The target is phosphoglycerate mutase from Pseudomonadota.

Target sequence: MSLLLIRHGETALNVARVLQPAATPLSERGIAQAEALAARLATMDVRAIVSSDLPRALRTAQAIAAATGAPIETTPLLQERNFGDWRGQPYDTMPVDPLTMTGAPPGGESVAVFAQRVAAAFAHVVQRRAALGGTLAVVTHGLVIRALLAAHVRLDEGVAPPGHLGNTGLSVIDAQAPHRASLVDCTAHLRPDVRDDARALSGG

Starting minibinder sequence: QPSPERRRADRRFIREMRRHADRVGDDDFEDVFAEFRADYERTGRLSPAILRRVAEAMERDYERRLARR

Backbone model:
Amino acid sequence: MSLLLIRHGETALNVARVLQPAATPLSERGIAQAEALAARLATMDVRAIVSSDLPRALRTAQAIAAATGAPIETTPLLQERNFGDWRGQPYDTMPVDPLTMTGAPPGGESVAVFAQRVAAAFAHVVQRRAALGGTLAVVTHGLVIRALLAAHVRLDEGVAPPGHLGNTGLSVIDAQAPHRASLVDCTAHLRPDVRDDARALSGG
Amino acid sequence: QPSPERRRADRRFIREMRRHADRVGDDDFEDVFAEFRADYERTGRLSPAILRRVAEAMERDYERRLARR
Repeated sequence: MSLLLIRHGETALNVARVLQPAATPLSERGIAQAEALAARLATMDVRAIVSSDLPRALRTAQAIAAATGAPIETTPLLQERNFGDWRGQPYDTMPVDPLTMTGAPPGGESVAVFAQRVAAAFAHVVQRRAALGGTLAVVTHGLVIRALLAAHVRLDEGVAPPGHLGNTGLSVIDAQAPHRASLVDCTAHLRPDVRDDARALSGG
Repeated sequence: QPSPERRRADRRFIREMRRHADRVGDDDFEDVFAEFRADYERTGRLSPAILRRVAEAMERDYERRLARR
């Protein structure tokens, strides 16, 4: 019985290193990545999918649903950290690192507000999985997964948190407390032609 | 002068934005995309200003669609 944590597939703005607007779609490579992940998950008895309602996450969830037959529920609780008025700005031109700042961008979320929302999202998916009695796939965003791994998942001794989270990266989490991870940020399903770009943004 | 690798990445980005424009069918985004294409043809670069305008147009279109749901 597991929670599968999944980052959405590649977007052009991940590659361009731009803080993404809500509507940003998957790239062609991102769709191919989502399909490769979906084929991997087809053998993992996925009973349902809970996804961020942002299009890039939902499109990734739709690939999984097509391969597994699992129904999709969406929730805004799984949205990426809201960067407000900073969305659309190239990451490398900003005077502060938006992915590590603690304060709220204008119209956005502070780290504290974001952390509260992620905690609520985690409680929701744990309860949803318990009601299913099976494996639940969770499709979300880089900063959400980083926050989940830091605050809600128990890593095994000797397992380091990832420095970069890959598009369609798969983490396998025990559904029961203390939610031990047996796999973190695995992209083994990706062939070389759609392999994760280590230079692309892991969040935003 | 951008490298051949940079130019290939830029053309891939432009292709992805063309796909998005076709998918959404939004006149505002079409206008922004036309300006973006013209600027890229003139300068050979994806400037921060261009990227911001594209991102803002995407956001406006998305917000309009949410308002109609």

All structures and binding changes described here were predicted by computation, not observed in experiments.

Trial 1 introduced M58->Q into the starting design, the initial reference. M58, on binder helix 3, rested against target loop residues P21, T24 and P25. The mutation was predicted to impair binding severely, and the variant could not be placed reliably on the target. A polar amide probably suited this proline-rich surface less well than methionine.

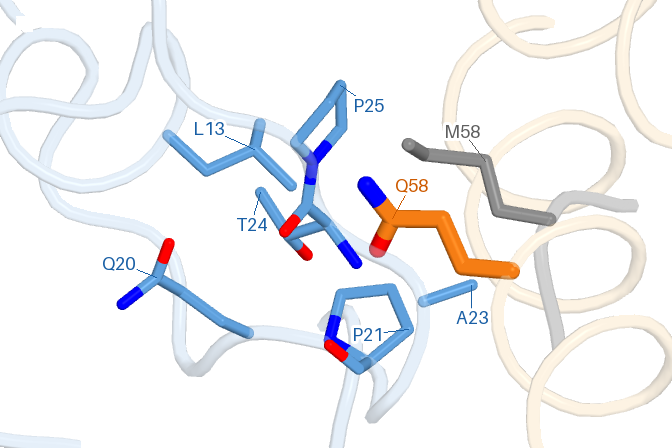
M58->Q is overlaid on the earlier pose near target P21, T24 and P25, with the old side chain gray, the new one orange and target residues blue. In every panel, a dashed line is a polar contact in that particular model; the discussion ignores those that don't recur across predictions.

Trial 2 tested P48->W on the same helix, where the proline lay against target P90 and T93. The calculation strongly disfavored it and gave no dependable binding mode. Tryptophan may have been too large for the site.

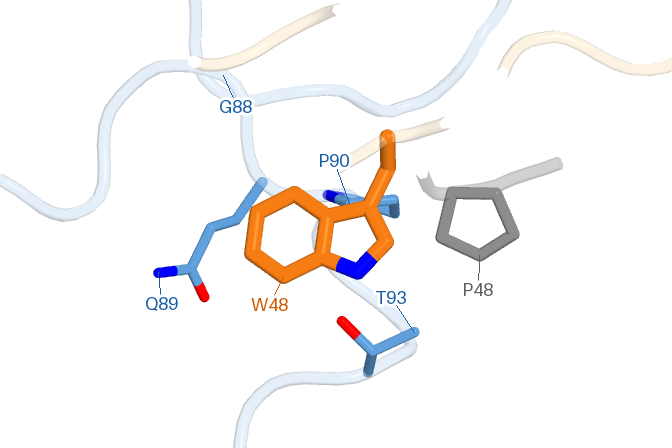
P48->W is shown with target Q89, P90 and T93.

In trial 3, R23->N + Y62->V changed a helix 1 residue touching target P25 and a helix 3 residue covering target A22, A23 and P55. The variant was a far poorer predicted binder, with an uncertain position. Losing the broad aromatic ring could explain this, although neither mutation was tested alone.

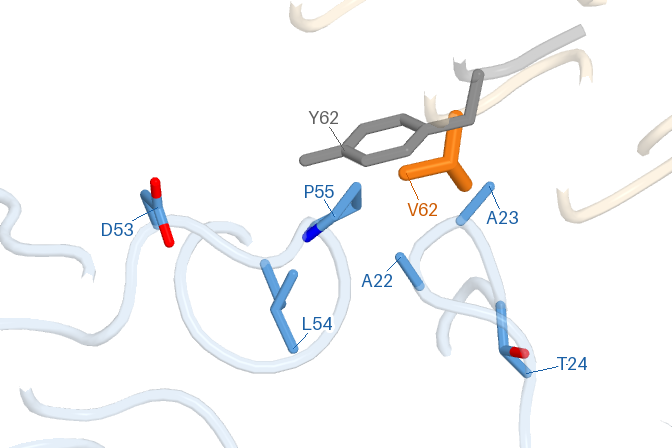
Y62->V is overlaid on the earlier pose near target A22, A23 and P55.

Trial 4 made M17->N, at a helix 1 residue that only grazed target A12. Predicted binding weakened greatly, and no trustworthy complex emerged. So faint a contact does not explain the result; asparagine, a poor helix former, may have unsettled the binder itself.

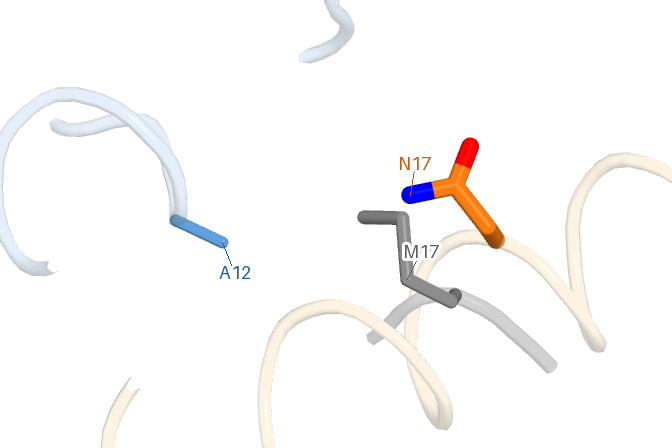
M17->N is shown with target A12.

Trial 5 shortened its neighbor with E16->D. The glutamate touched target A12 and S27 and hydrogen-bonded to the backbone of target E28, close to that residue's negative charge. This mutation was predicted to improve binding, and the variant became the reference. D16 gave up A12 but kept S27, the hydrogen bond and the nearby like charge, while binder R15 gained a salt bridge to E28. The shorter acid may have made that pairing easier.

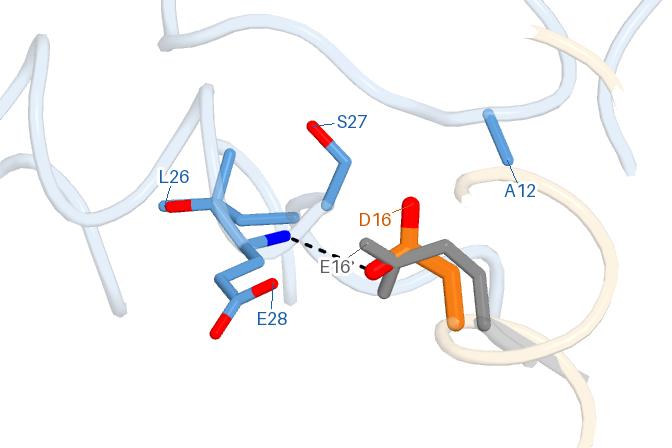
E16->D is shown with target A12, S27 and E28.

Trial 6 combined L51->Q + R52->Y + M58->V on helix 3. In the reference, L51 sat against target A16 and V18, R52 brushed target G88, Q89 and P90, and M58 touched target P21. The combination was far inferior by the score and had no reliable placement. Disturbing two hydrophobic contacts was a plausible cause, though no single mutation could be blamed.

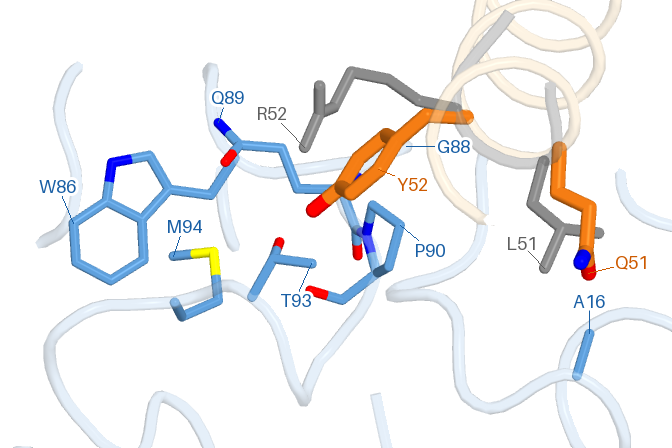
L51->Q and R52->Y are overlaid on the earlier pose near target A16, G88, Q89 and P90.

Trial 7 tried F13->W + R19->S + L51->F. Binder F13 nestled against target A12, L13 and A16, R19 leaned on target E28, and L51 met A16 and V18. The calculation heavily disfavored the variant and left its position unresolved. Two larger rings might have crowded the area around A16, but the loss of the arginine could also have mattered.

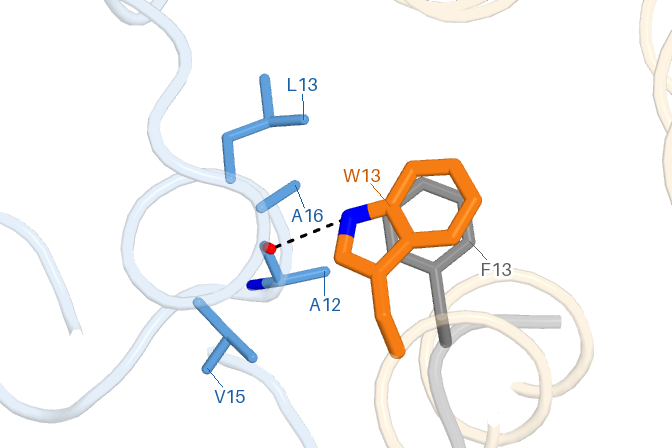
F13->W is shown with target A12, L13 and A16.

Trial 8 made L51->M alone, again changing the contact with target A16 and V18. It was predicted to weaken binding drastically, with no credible docked arrangement. Since methionine is also hydrophobic and similar in size, the site probably depended on leucine's branched shape.

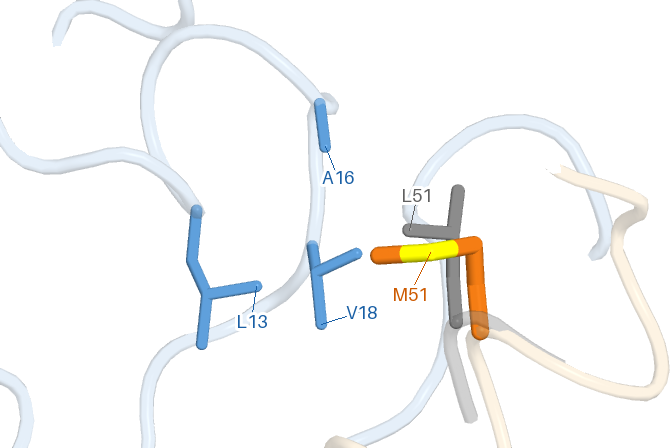
L51->M is overlaid on the earlier pose near target L13, A16 and V18.

Trial 9 enlarged a helix 3 residue facing target P21 and G88 with A55->L. The result was a poorer predicted binder. L55 kept both contacts and reached target L13, binder M17 met target P25, and binder E59 gained contacts with target A22 and the backbone of A23. However, binder F13 lost A16, and binder P48 lost P90 and T93. The extra bulk apparently shifted the binder away from more useful contacts.

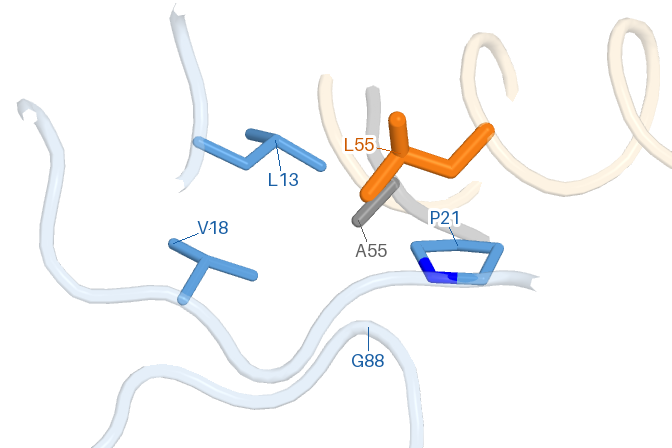
A55->L is shown with target L13, P21 and G88.

Trial 10 paired R12->I + L51->A. Binder R12 lay against the similarly charged target R29, and L51 against target A16 and V18. This pair was far inferior by the score, and its binding mode was undetermined. Alanine probably left the leucine's space unfilled, outweighing any relief of charge repulsion, although the two effects were not separated.

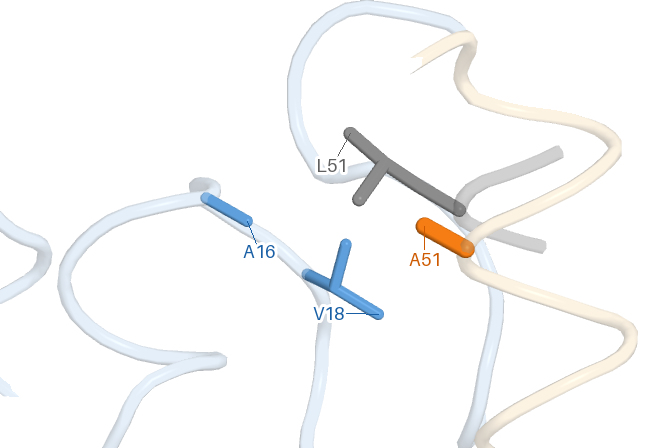
L51->A is shown with target A16 and V18.

In trial 11, R6->E + A9->L altered two helix 1 residues with no consistent target contact. The pair was predicted to impair binding. E6 stayed clear of the target, L9 skimmed target V15 and D197, and binder D16 picked up target A12. These contacts offered no clear explanation.

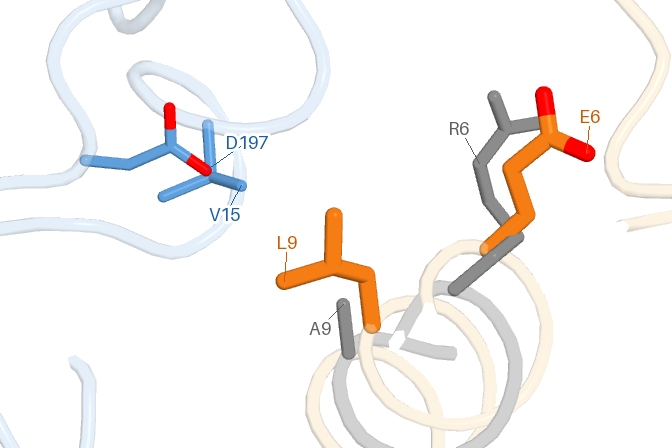
A9->L and R6->E are shown with target V15 and D197.

Trial 12 brought together R23->E + D27->A + R52->Q. Binder R23 touched target P25, D27 on helix 2 had no lasting contact, and R52 lightly met target G88, Q89 and P90. The calculation favored this variant, which became the reference. Q52 settled against Q89 and P90, neither E23 nor A27 held a contact, and binder R19 left target E28. The compact, neutral glutamine may have fitted the loop better, but the gain belonged to the three mutations together.

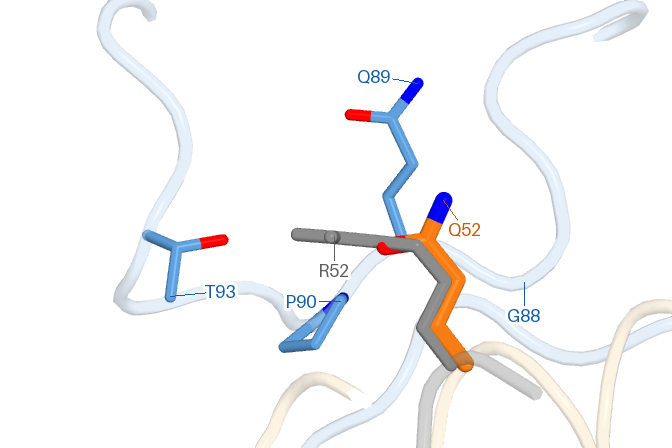
R52->Q is shown with target G88, Q89 and P90.

Trial 13 applied A55->L to this new reference, whose alanine still faced target P21 and G88. The mutation was again predicted to weaken binding. L55 added target L13, binder M17 gained P25, and binder M58 gained A23 and T24. Meanwhile, binder R12, F13 and P48 lost target R29, A16 and P90, respectively. The recurring losses suggested that a small residue here let both helices sit properly.

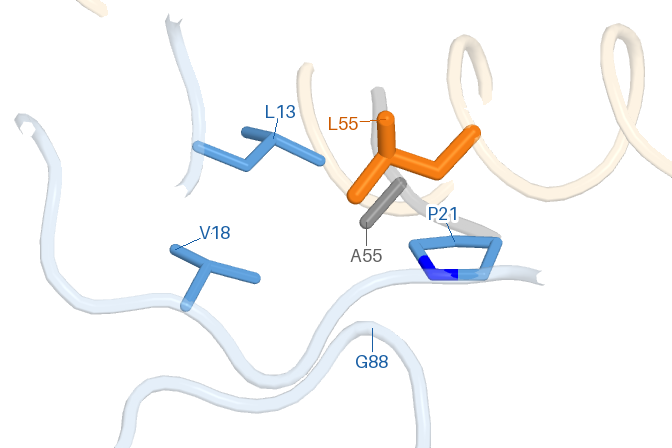
A55->L is shown beside target L13, V18, P21 and G88.

Trial 14 tested F36->L + E59->A. F36, on binder helix 2, had no regular target contact, whereas E59 formed a salt bridge with target R87 and a hydrogen bond to the backbone of target A22. The variant was a better predicted binder and took over as the reference. L36 remained off the interface, and A59 only brushed target P21. The polar contacts may not have repaid the cost of shedding water, or L36 may have helped the fold; the contacts alone did not account for the gain.

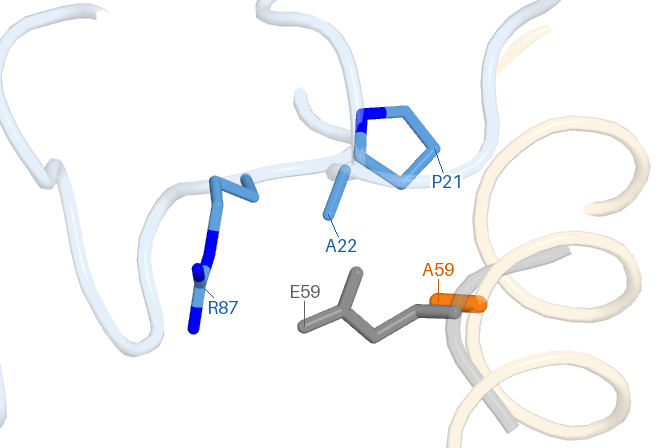
E59->A is shown with target P21, A22 and R87.

Trial 15 followed with A59->W, replacing that light touch on target P21. It was inferior by the score. W59 lay against target P21 and R87, but binder M58 lost P21, so the large ring may have displaced a better contact.

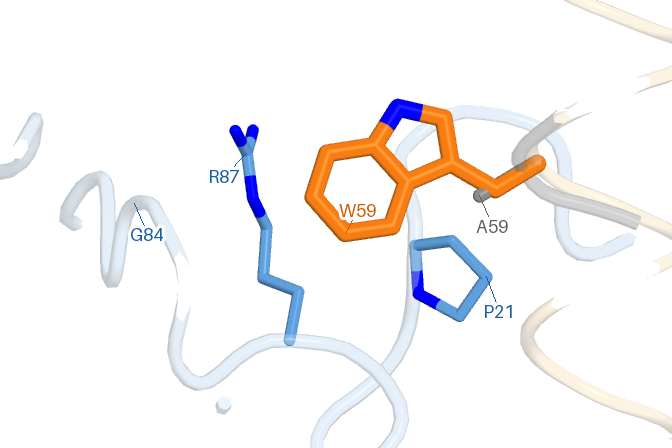
A59->W is shown with target P21, G84 and R87.

Trial 16 reversed a charge with R65->D, at a helix 3 position with no persistent target contact. The calculation disfavored it. D65 made no stable contact either, yet binder M58 again lost target P21. Any effect was presumably indirect, perhaps through helix stability or overall charge.

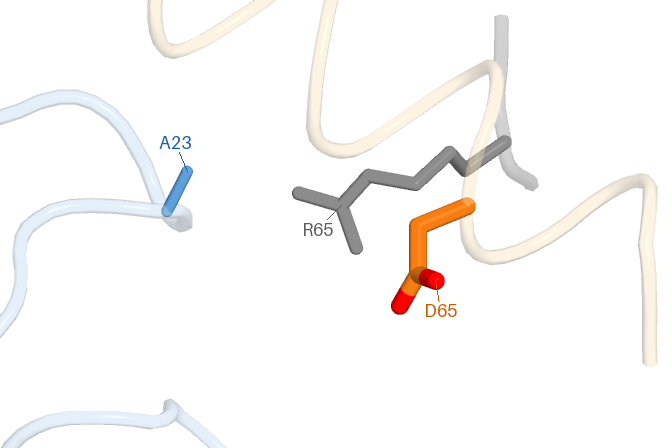
R65->D is shown with target A23.

Trial 17 added a hydroxyl with F13->Y, where the ring rested on target A12, L13 and A16. Predicted binding was greatly impaired, and the variant could not be positioned with confidence. This nonpolar patch probably had neither room nor a hydrogen-bond partner for the hydroxyl.

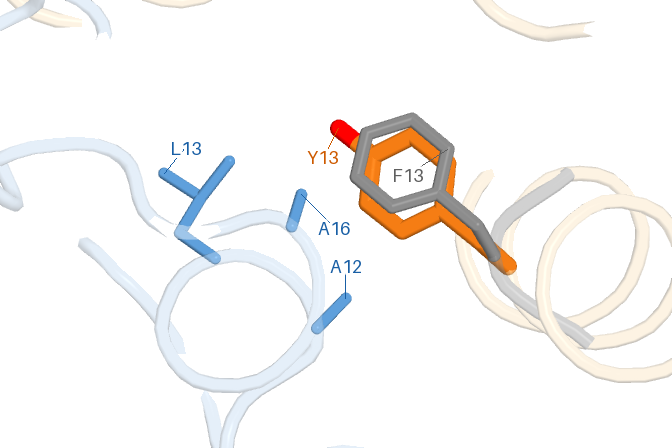
F13->Y is overlaid on the earlier pose near target A12, L13 and A16.

The best design was the reference from trial 14, carrying E16->D + R23->E + D27->A + F36->L + R52->Q + E59->A. It was a far better predicted binder than the start, with a confidently modelled interface.

Final sequence: QPSPERRRADRRFIRDMRRHADEVGDADFEDVFAELRADYERTGRLSPAILQRVAEAMARDYERRLARR

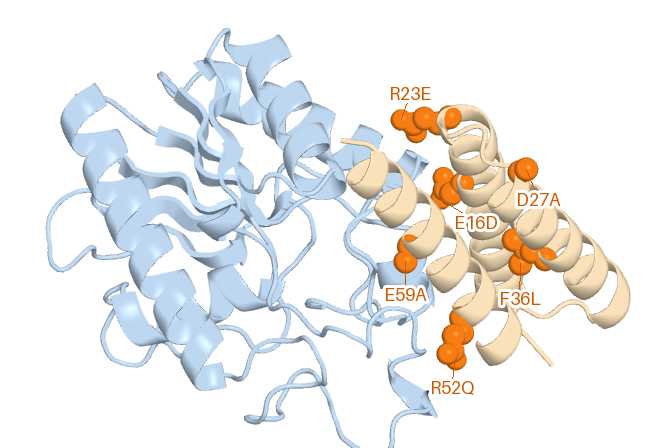
The final complex is shown with the target pale blue, the binder pale orange and side chains that differ from the start as orange spheres.

Overall, the predictions favored closely fitted nonpolar side chains at the center of the interface: binder F13 on target A12, L13 and A16, binder L51 on target A16 and V18, and binder M58 on the target loop from P21 to P25. They favored compact residues at binder P48, against target P90 and T93, and at binder A55, against target P21 and G88. Toward the edge, they preferred binder D16 bonded to the backbone of target E28, with binder R15 pairing with its charge. Evidence for binder Q52 on target Q89 and P90, Y62 on target A22 and A23, and alanine over glutamate at 59 came only from combined mutations.

The calculations argued against extra bulk at binder positions 48, 55 and 59, polar groups at 13, 17 and 58, and even a conservative replacement of L51. On this target they favored preserving the existing fit over adding contacts, and the salt bridge to target R87 appeared dispensable.